# Recognition of the Tn552 DNA-invertase bin3 by a minibinder

The target is the putative transposon Tn552 DNA-invertase bin3.

Target sequence: MSKTYGYARVSSKEQHLDRQILRLQEYVEKDQIIVDKQSGATLERPGYQALKGQLGLRAGDVLYICSLDRLSRNKNDLKNEIRWFQEHDVRLMILDLPTSMIQVPKGQEWIIQMVENILIEVLASIAENERNTTRQRQRGNRSRPDER

Starting binder: MREDFREALKHLSKKDLKMILRQLASKLKEYDSEEAEELYEMAEDDDASSEEIVDYLVEYVSDILGW

In silico complex, binder last:
């Protein structure tokens, strides 16, 4: 049977850790919520690393987080973490991104994994203003032939 | 990737497709409110079919990611 975990992280002492825990408790037992109090600039967080270790998350498990910046604010690091969850068959549920929690028929989890990964990349690109740049480059025509 | 994304979206309900539109619109609103309103309009169009929403999303995402 799959296990469900939560992960909370604060990068400063004034952050709303209690609020993160309350939100996560709607889905996860308190004793399954792992907490780190470290900078979000690296992925060397002891609680997070323990989750990714041999005694932590396994295939079929679910991890809840409040927002993507709990994993990293660096776009490339975030993409590597998303790939890790996909490769290890761990479902990542993001409370601030309801589309990450869409339910699909059993046996078709590949659908939501693909959609979630692409949407996370799009959202990260919008935050870095890639949307405007791409639009302008493609305004004169399609970015490539539309026939396959 | 483009066609794989389209195929995946075809498995989603219209409700879920509209949720995707709203989430993208909400994020985009911080940068381009006119474009965000276009996404919201598609999400709130009760007459739009699932196929129309899928086509819209595929085009939108392809533009953002350069597919």
């Amino acid at each position: 049977m799959s296990k469900t975990y939560g992960y909370a992280r604060v990068s400063s002492k004034e952050q709303h850790l209690d609020r993160q825990i309350l939100r996560l408790q709607e889905y996860v037992e308190k004793d399954q919520i792992i907490v780190d109090k470290q900078s979000g600039a690296t992925l060397e967080r002891p609680g997070y690393q323990a989750l990714k270790g041999q005694l932590g998350l396994r295939a079929g498990d679910v991890l809840y987080i409040c927002s993507l910046d709990r994993l990293s604010r660096n776009k490339n690091d975030l993409k590597n973490e998303i790939r890790w969850f996909q490769e290890h068959d761990v479902r990542l549920m993001i409370l601030d991104l309801p589309t990450s929690m869409i339910q699909v028929p059993k046996g078709q989890e590949w659908i939501i994994q693909m959609v979630e990964n692409i949407l996370i990349e799009v959202l990260a690109s919008i935050a870095e203003n890639e949307r405007n740049t791409t639009r302008q480059r493609q305004r004169g025509n399609r970015s490539r032939p539309d026939e396959r | 990737m483009r066609e794989d994304f389209r195929e995946a979206l075809k498995h989603l309900s219209k409700k879920d497709l509209k949720m995707i539109l709203r989430q993208l619109a909400s994020k985009l609103k911080e940068y381009d409110s006119e474009e965000a309103e276009e996404l919201y309009e598609m999400a709130e169009d009760d007459d739009a079919s699932s196929e129309e929403i899928v086509d819209y999303l595929v085009e939108y995402v392809s533009d953002i990611l350069g597919w």

All structures and outcomes described here are computational predictions, and none has been confirmed by experiment.

## The binder's first and second helices

Once Gln23Tyr + Asp32Gln is introduced, the binder is predicted to bind about as tightly as before, so the starting design remains the parent, the best design so far. Binder Gln23, in the second helix, lies against target Leu97, Pro98 and Thr99 and hydrogen-bonds to the threonine's backbone and side chain. Tyrosine gives up Thr99 and reaches target Leu123, perhaps an even exchange of polar for nonpolar contact. Binder loop position 32 makes no lasting contact in either form.

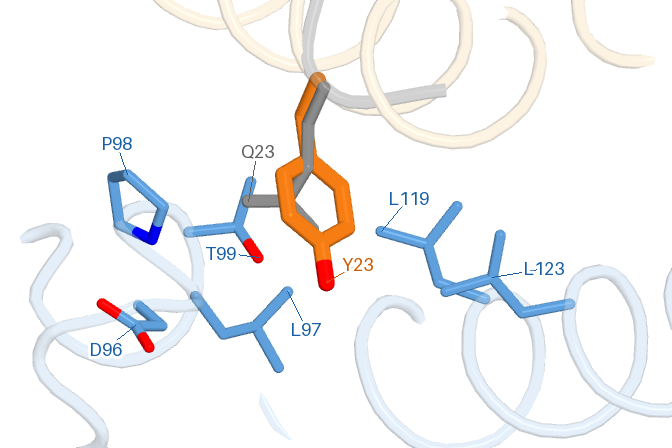
Gln23Tyr near target Leu97, Pro98, Thr99 and Leu123, with the old side chain gray, the new one orange and target residues blue. In every panel, a dashed line is a polar contact in that particular model; the description keeps to bonds found in a majority of the models.

Judged against the parent, Ala8Trp + Ile64Thr confers diminished predicted binding and is dropped. Binder Ala8, in the first helix, rests against target Trp110 and Met114, while Ile64, in the fourth, meets target Val122. The variant cannot be placed reliably. Crowding by tryptophan and loss of nonpolar surface with threonine are both plausible causes.

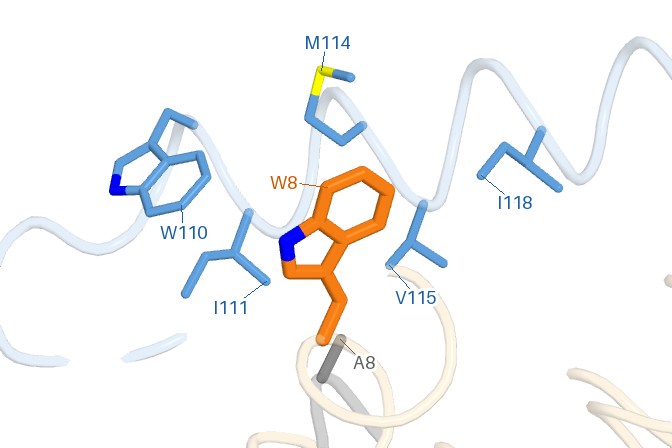
Ala8Trp beside target Trp110, Ile111 and Met114.

Relative to the parent, Arg2Lys + Ala8Gly is expected to bind about the same and is not kept. Binder position 2 has no steady partner. Glycine loses the alanine's packing and only grazes target Ile111 and Val115, and binder His11 leaves target Trp110. The alanine's methyl group thus seems dispensable.

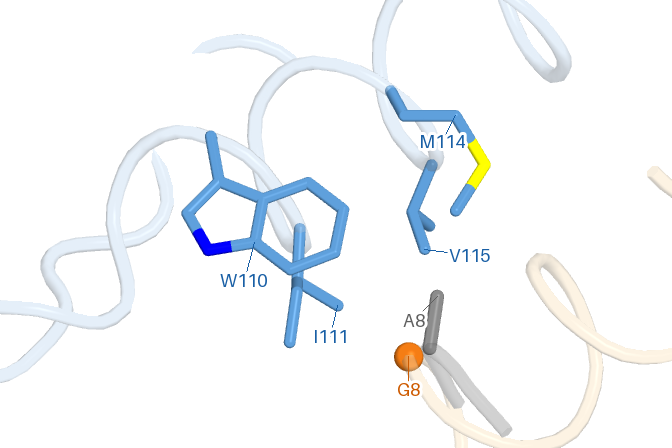
Ala8Gly with target Trp110, Ile111, Met114 and Val115.

With Glu3Ala + Met19Leu, the modelled binding becomes neither tighter nor weaker, and the parent stands. Binder position 3 does not engage the target. Leucine at 19 covers target Pro98 and Thr99 as methionine does, suggesting that a similarly sized nonpolar group serves equally well.

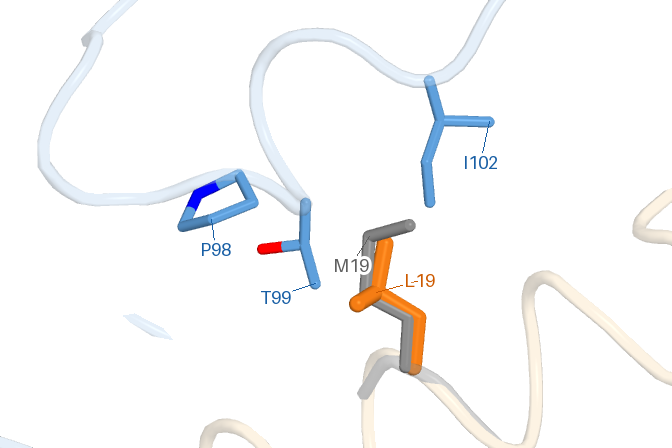
Met19Leu beside target Pro98, Thr99 and Ile102.

Judged against the parent, Ile20Asn + Gln23Ala greatly diminishes predicted binding and is discarded. Binder Ile20 ordinarily sits against target Thr99 and Leu119, and the variant has no dependable bound arrangement. Asparagine would bring an amide to a largely nonpolar site, while alanine cannot make the glutamine's hydrogen bonds. Either or both may be responsible.

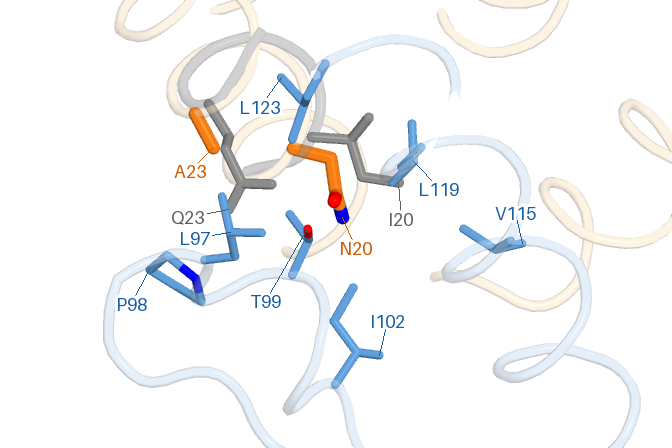
Ile20Asn + Gln23Ala, overlaid on the parent's pose, near target Leu97, Thr99 and Leu119.

## The surface around target Leu123

Relative to the parent, Lys27Tyr is predicted to bind about the same and is set aside. In the binder's second helix, lysine and tyrosine alike lean on target Leu123, and the ring finds no further partner.

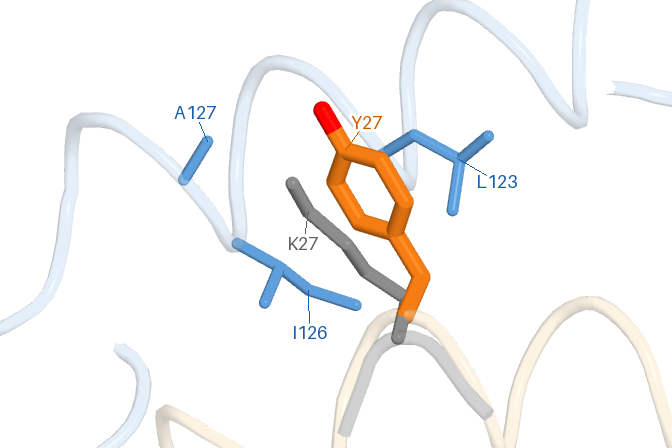
Lys27Tyr with target Leu123, Ile126 and Ala127.

Once Lys27Trp is introduced, the design is predicted to bind far more tightly, and it becomes the parent. Where lysine meets only target Leu123, the indole also spans Leu97 and Leu119. Binder Ile20 gains target Val115 and binder Leu24 gains target Val122, although binder Gln23 loses its hydrogen bonds to target Thr99. Since tyrosine brings no benefit, aromatic character alone seems insufficient. The larger fused ring probably succeeds by bridging the target's leucines.

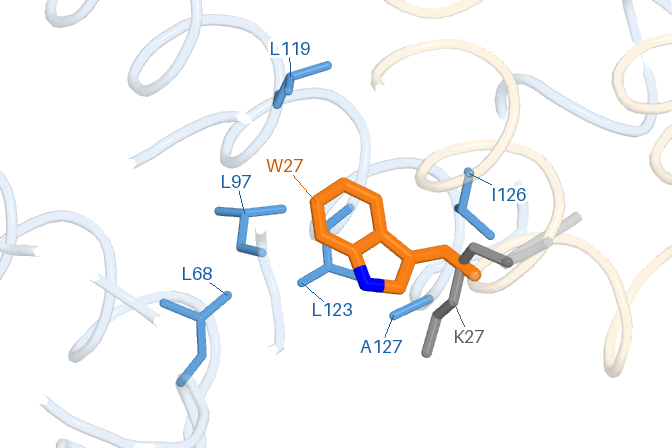
Lys27Trp among target Leu68, Leu97, Leu119 and Leu123.

## The patch from target Leu97 to Leu119

Judged against the new parent, Leu12Ile confers weaker computed binding and is dropped. Binder Leu12, in the loop after the first helix, touches target Ile102 and Ile111, whereas isoleucine retains only Ile111. Binder Glu7 also loses target Trp110, and binder Ile20 loses target Val115. Branching closer to the backbone may unsettle the local fit, even at equal volume.

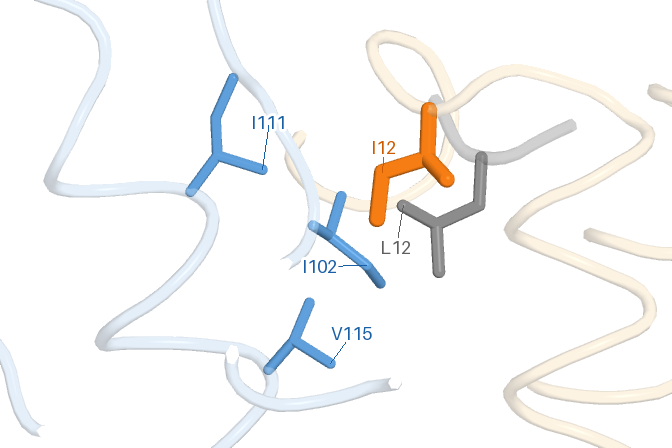
Leu12Ile near target Ile102, Ile111 and Val115.

Relative to the parent, Ile20Val + Asp63Pro is expected to bind better, and both mutations are carried forward. Valine keeps target Thr99 and Leu119 but releases Val115. Binder position 63, in the fourth helix, has no steady contact before or after, yet nearby Leu65 gains target Ile118. The shorter valine may ease the fit, or proline may reshape the helix end; the trial cannot separate these effects.

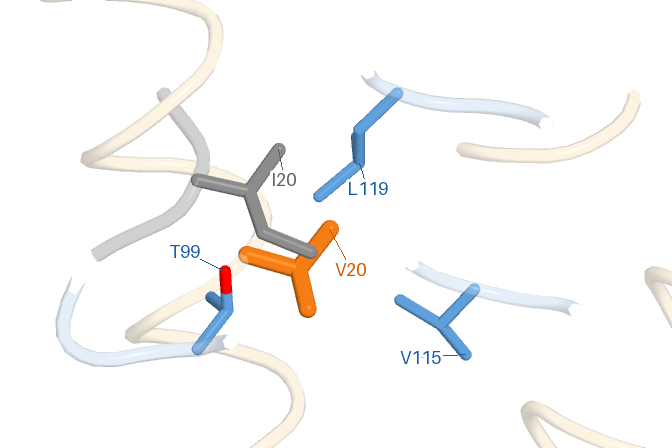
Ile20Val with target Thr99, Val115 and Leu119.

Once Leu12Phe + Met19Ser is introduced, predicted binding becomes much weaker, and the parent is retained. Binder Leu12 here touches target Ile102, and phenylalanine adds Ile111, Ile112 and Val115. Serine, however, scarcely reaches target Pro98 and Thr99, which methionine covers. Binder Phe5 gains target Val115, but binder Ala8 loses target Trp110 and Ile111, and binder Leu65 loses target Ile118. The ring may displace its neighbors, the serine may leave nonpolar surface uncovered, or both.

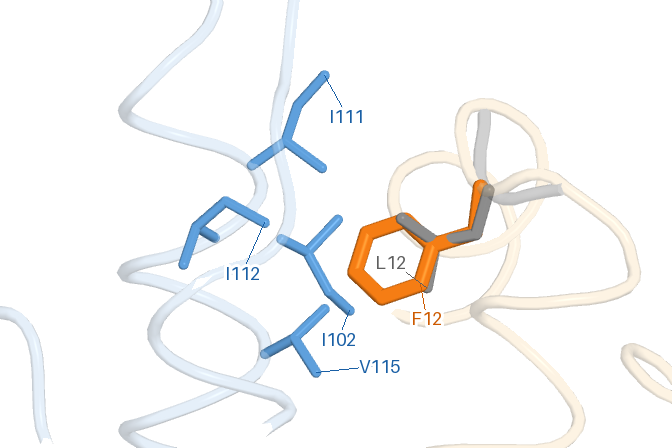
Leu12Phe among target Ile102, Ile111, Ile112 and Val115.

Judged against the parent, Gln23Ile + Tyr60Asp sharply reduces modelled binding and is discarded. In the parent, binder Gln23 touches target Leu97, while binder Tyr60 has no persistent target contact. The variant's placement is uncertain, so contacts cannot explain the loss. A branched side chain may fit poorly at 23, or aspartate may destabilize the fourth helix.

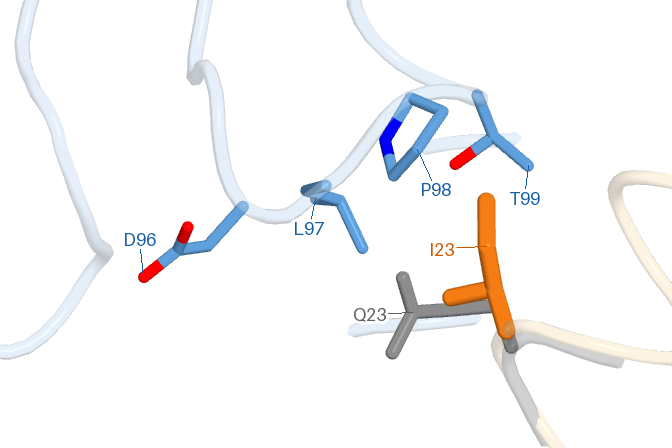
Gln23Ile, overlaid on the parent's pose, beside target Asp96, Leu97, Pro98 and Thr99.

Relative to the parent, Met19Ile + Gln23Asp is predicted to bind better and takes its place. Isoleucine keeps target Pro98 and exchanges Thr99 for Ile102. Aspartate keeps target Leu97 and restores hydrogen bonding to Thr99, whose backbone amide and hydroxyl are natural donors to a carboxylate. Binder Phe5 and Val20 also gain target Val115, and binder Leu12 regains target Ile111. The polar anchor is an attractive explanation, but neither mutation is tested alone.

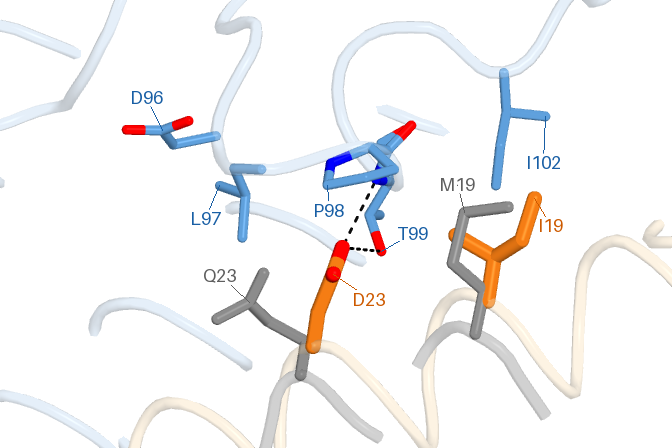
Met19Ile + Gln23Asp with target Leu97, Pro98, Thr99 and Ile102.

With Val20Ile + Asp23Ser, the binder is expected to become much weaker, and the pair is rejected. Isoleucine adds target Ile102 to the valine's contacts. Serine keeps the hydrogen bond to the backbone of target Thr99 but loses the bond to its side chain and the packing against Leu97. An incomplete anchor, excess bulk at binder position 20, or both could account for the decline.

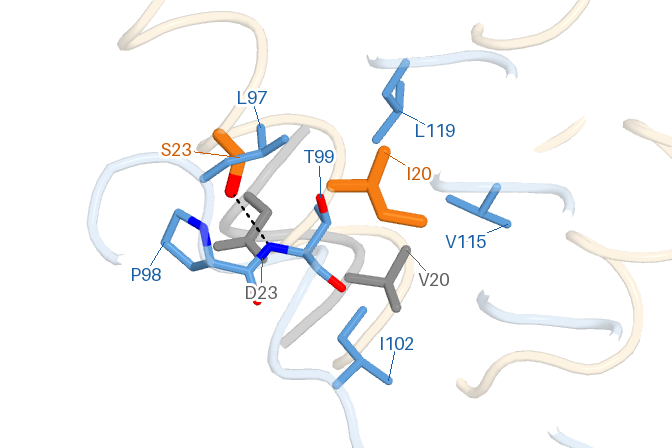
Val20Ile + Asp23Ser near target Leu97, Thr99, Ile102 and Val115.

## The rim and the binder's fourth helix

Judged against the parent, Met1Glu + Tyr31Lys confers essentially no change in predicted binding and is not adopted. Glutamate gives up the binder's N-terminal contact with target Met114. Lysine, in the second helix, keeps target Ile126 and Glu130, loses Ala127 and forms a salt bridge with Glu130. Binder Trp27 also loses a contact with target Leu68. The charge pair may merely offset the lost packing.

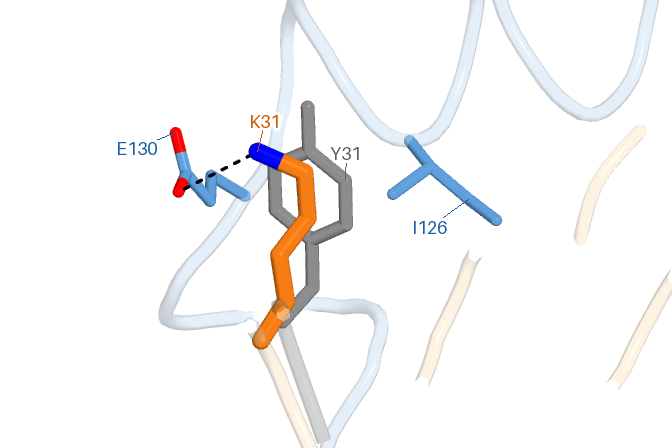
Tyr31Lys beside target Ile126 and Glu130, with the parent overlaid on the variant's pose.

Relative to the parent, Ser62Ala is expected to bind about the same and is left out. Neither side chain at this fourth-helix position engages the target steadily, so the hydroxyl appears unimportant for recognition.

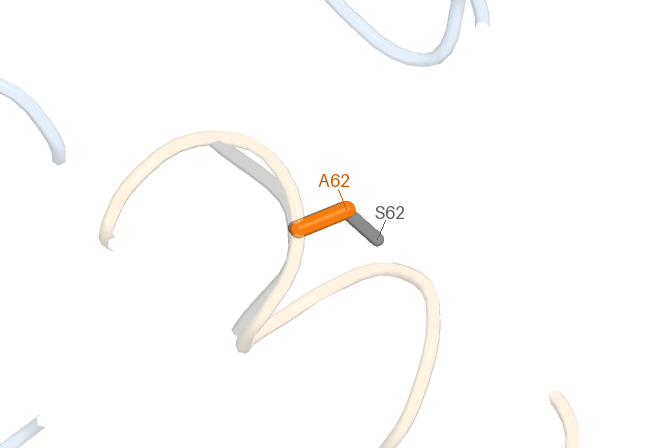
Ser62Ala, with the parent overlaid on the variant's pose and no target residue close enough to draw.

Once Glu52Gln is introduced, computed binding is neither tighter nor weaker, and the parent stays. This fourth-helix position makes no lasting target contact, charged or neutral. Binder Ile64 gains target Ile126 without evident benefit.

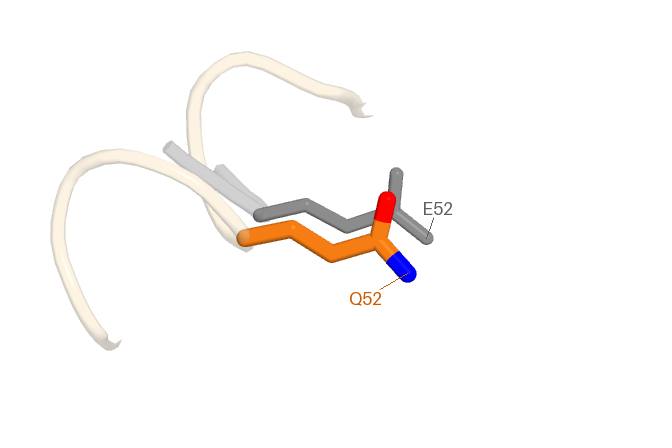
Glu52Gln, with no target residue near enough to show.

## The interface as a whole

The best design carries Met19Ile + Ile20Val + Gln23Asp + Lys27Trp + Asp63Pro. It is predicted to bind far better than the starting binder, and its interface is modelled with confidence.

Final binder: MREDFREALKHLSKKDLKIVLRDLASWLKEYDSEEAEELYEMAEDDDASSEEIVDYLVEYVSPILGW

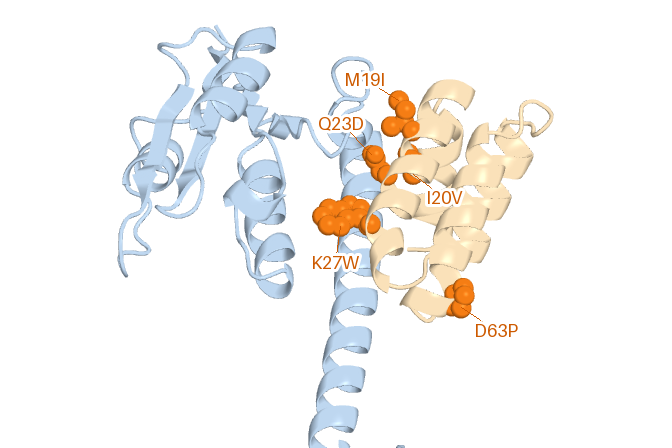
The final complex, with the target pale blue, the binder pale orange and side chains that differ from the start as orange spheres.

The predictions favor a binder that covers the target's nonpolar helical surface with closely fitted side chains. The clearest preference is for tryptophan at binder position 27, which in the final complex meets target Leu68, Leu97 and Leu123. Paired mutations support, less directly, aspartate at 23 to hydrogen-bond with target Thr99, a compact valine at 20, a medium-sized nonpolar residue at 19 against target Pro98, and possibly proline at 63. Leucine is favored at binder position 12, beside target Ile111. Binder Phe5, Val61, Ile64, Leu65 and Trp67 extend the nonpolar cover over target Ile118 and Val122, though none is tested alone.

The predictions disfavor isoleucine at binder position 12. With the caution that these occur only in pairs, they also argue against bulky rings at 8 and 12, small polar residues at 19, 20 and 64, aspartate at 60, and alanine, serine or isoleucine at 23. They offer no gain for conservative mutations away from the interface.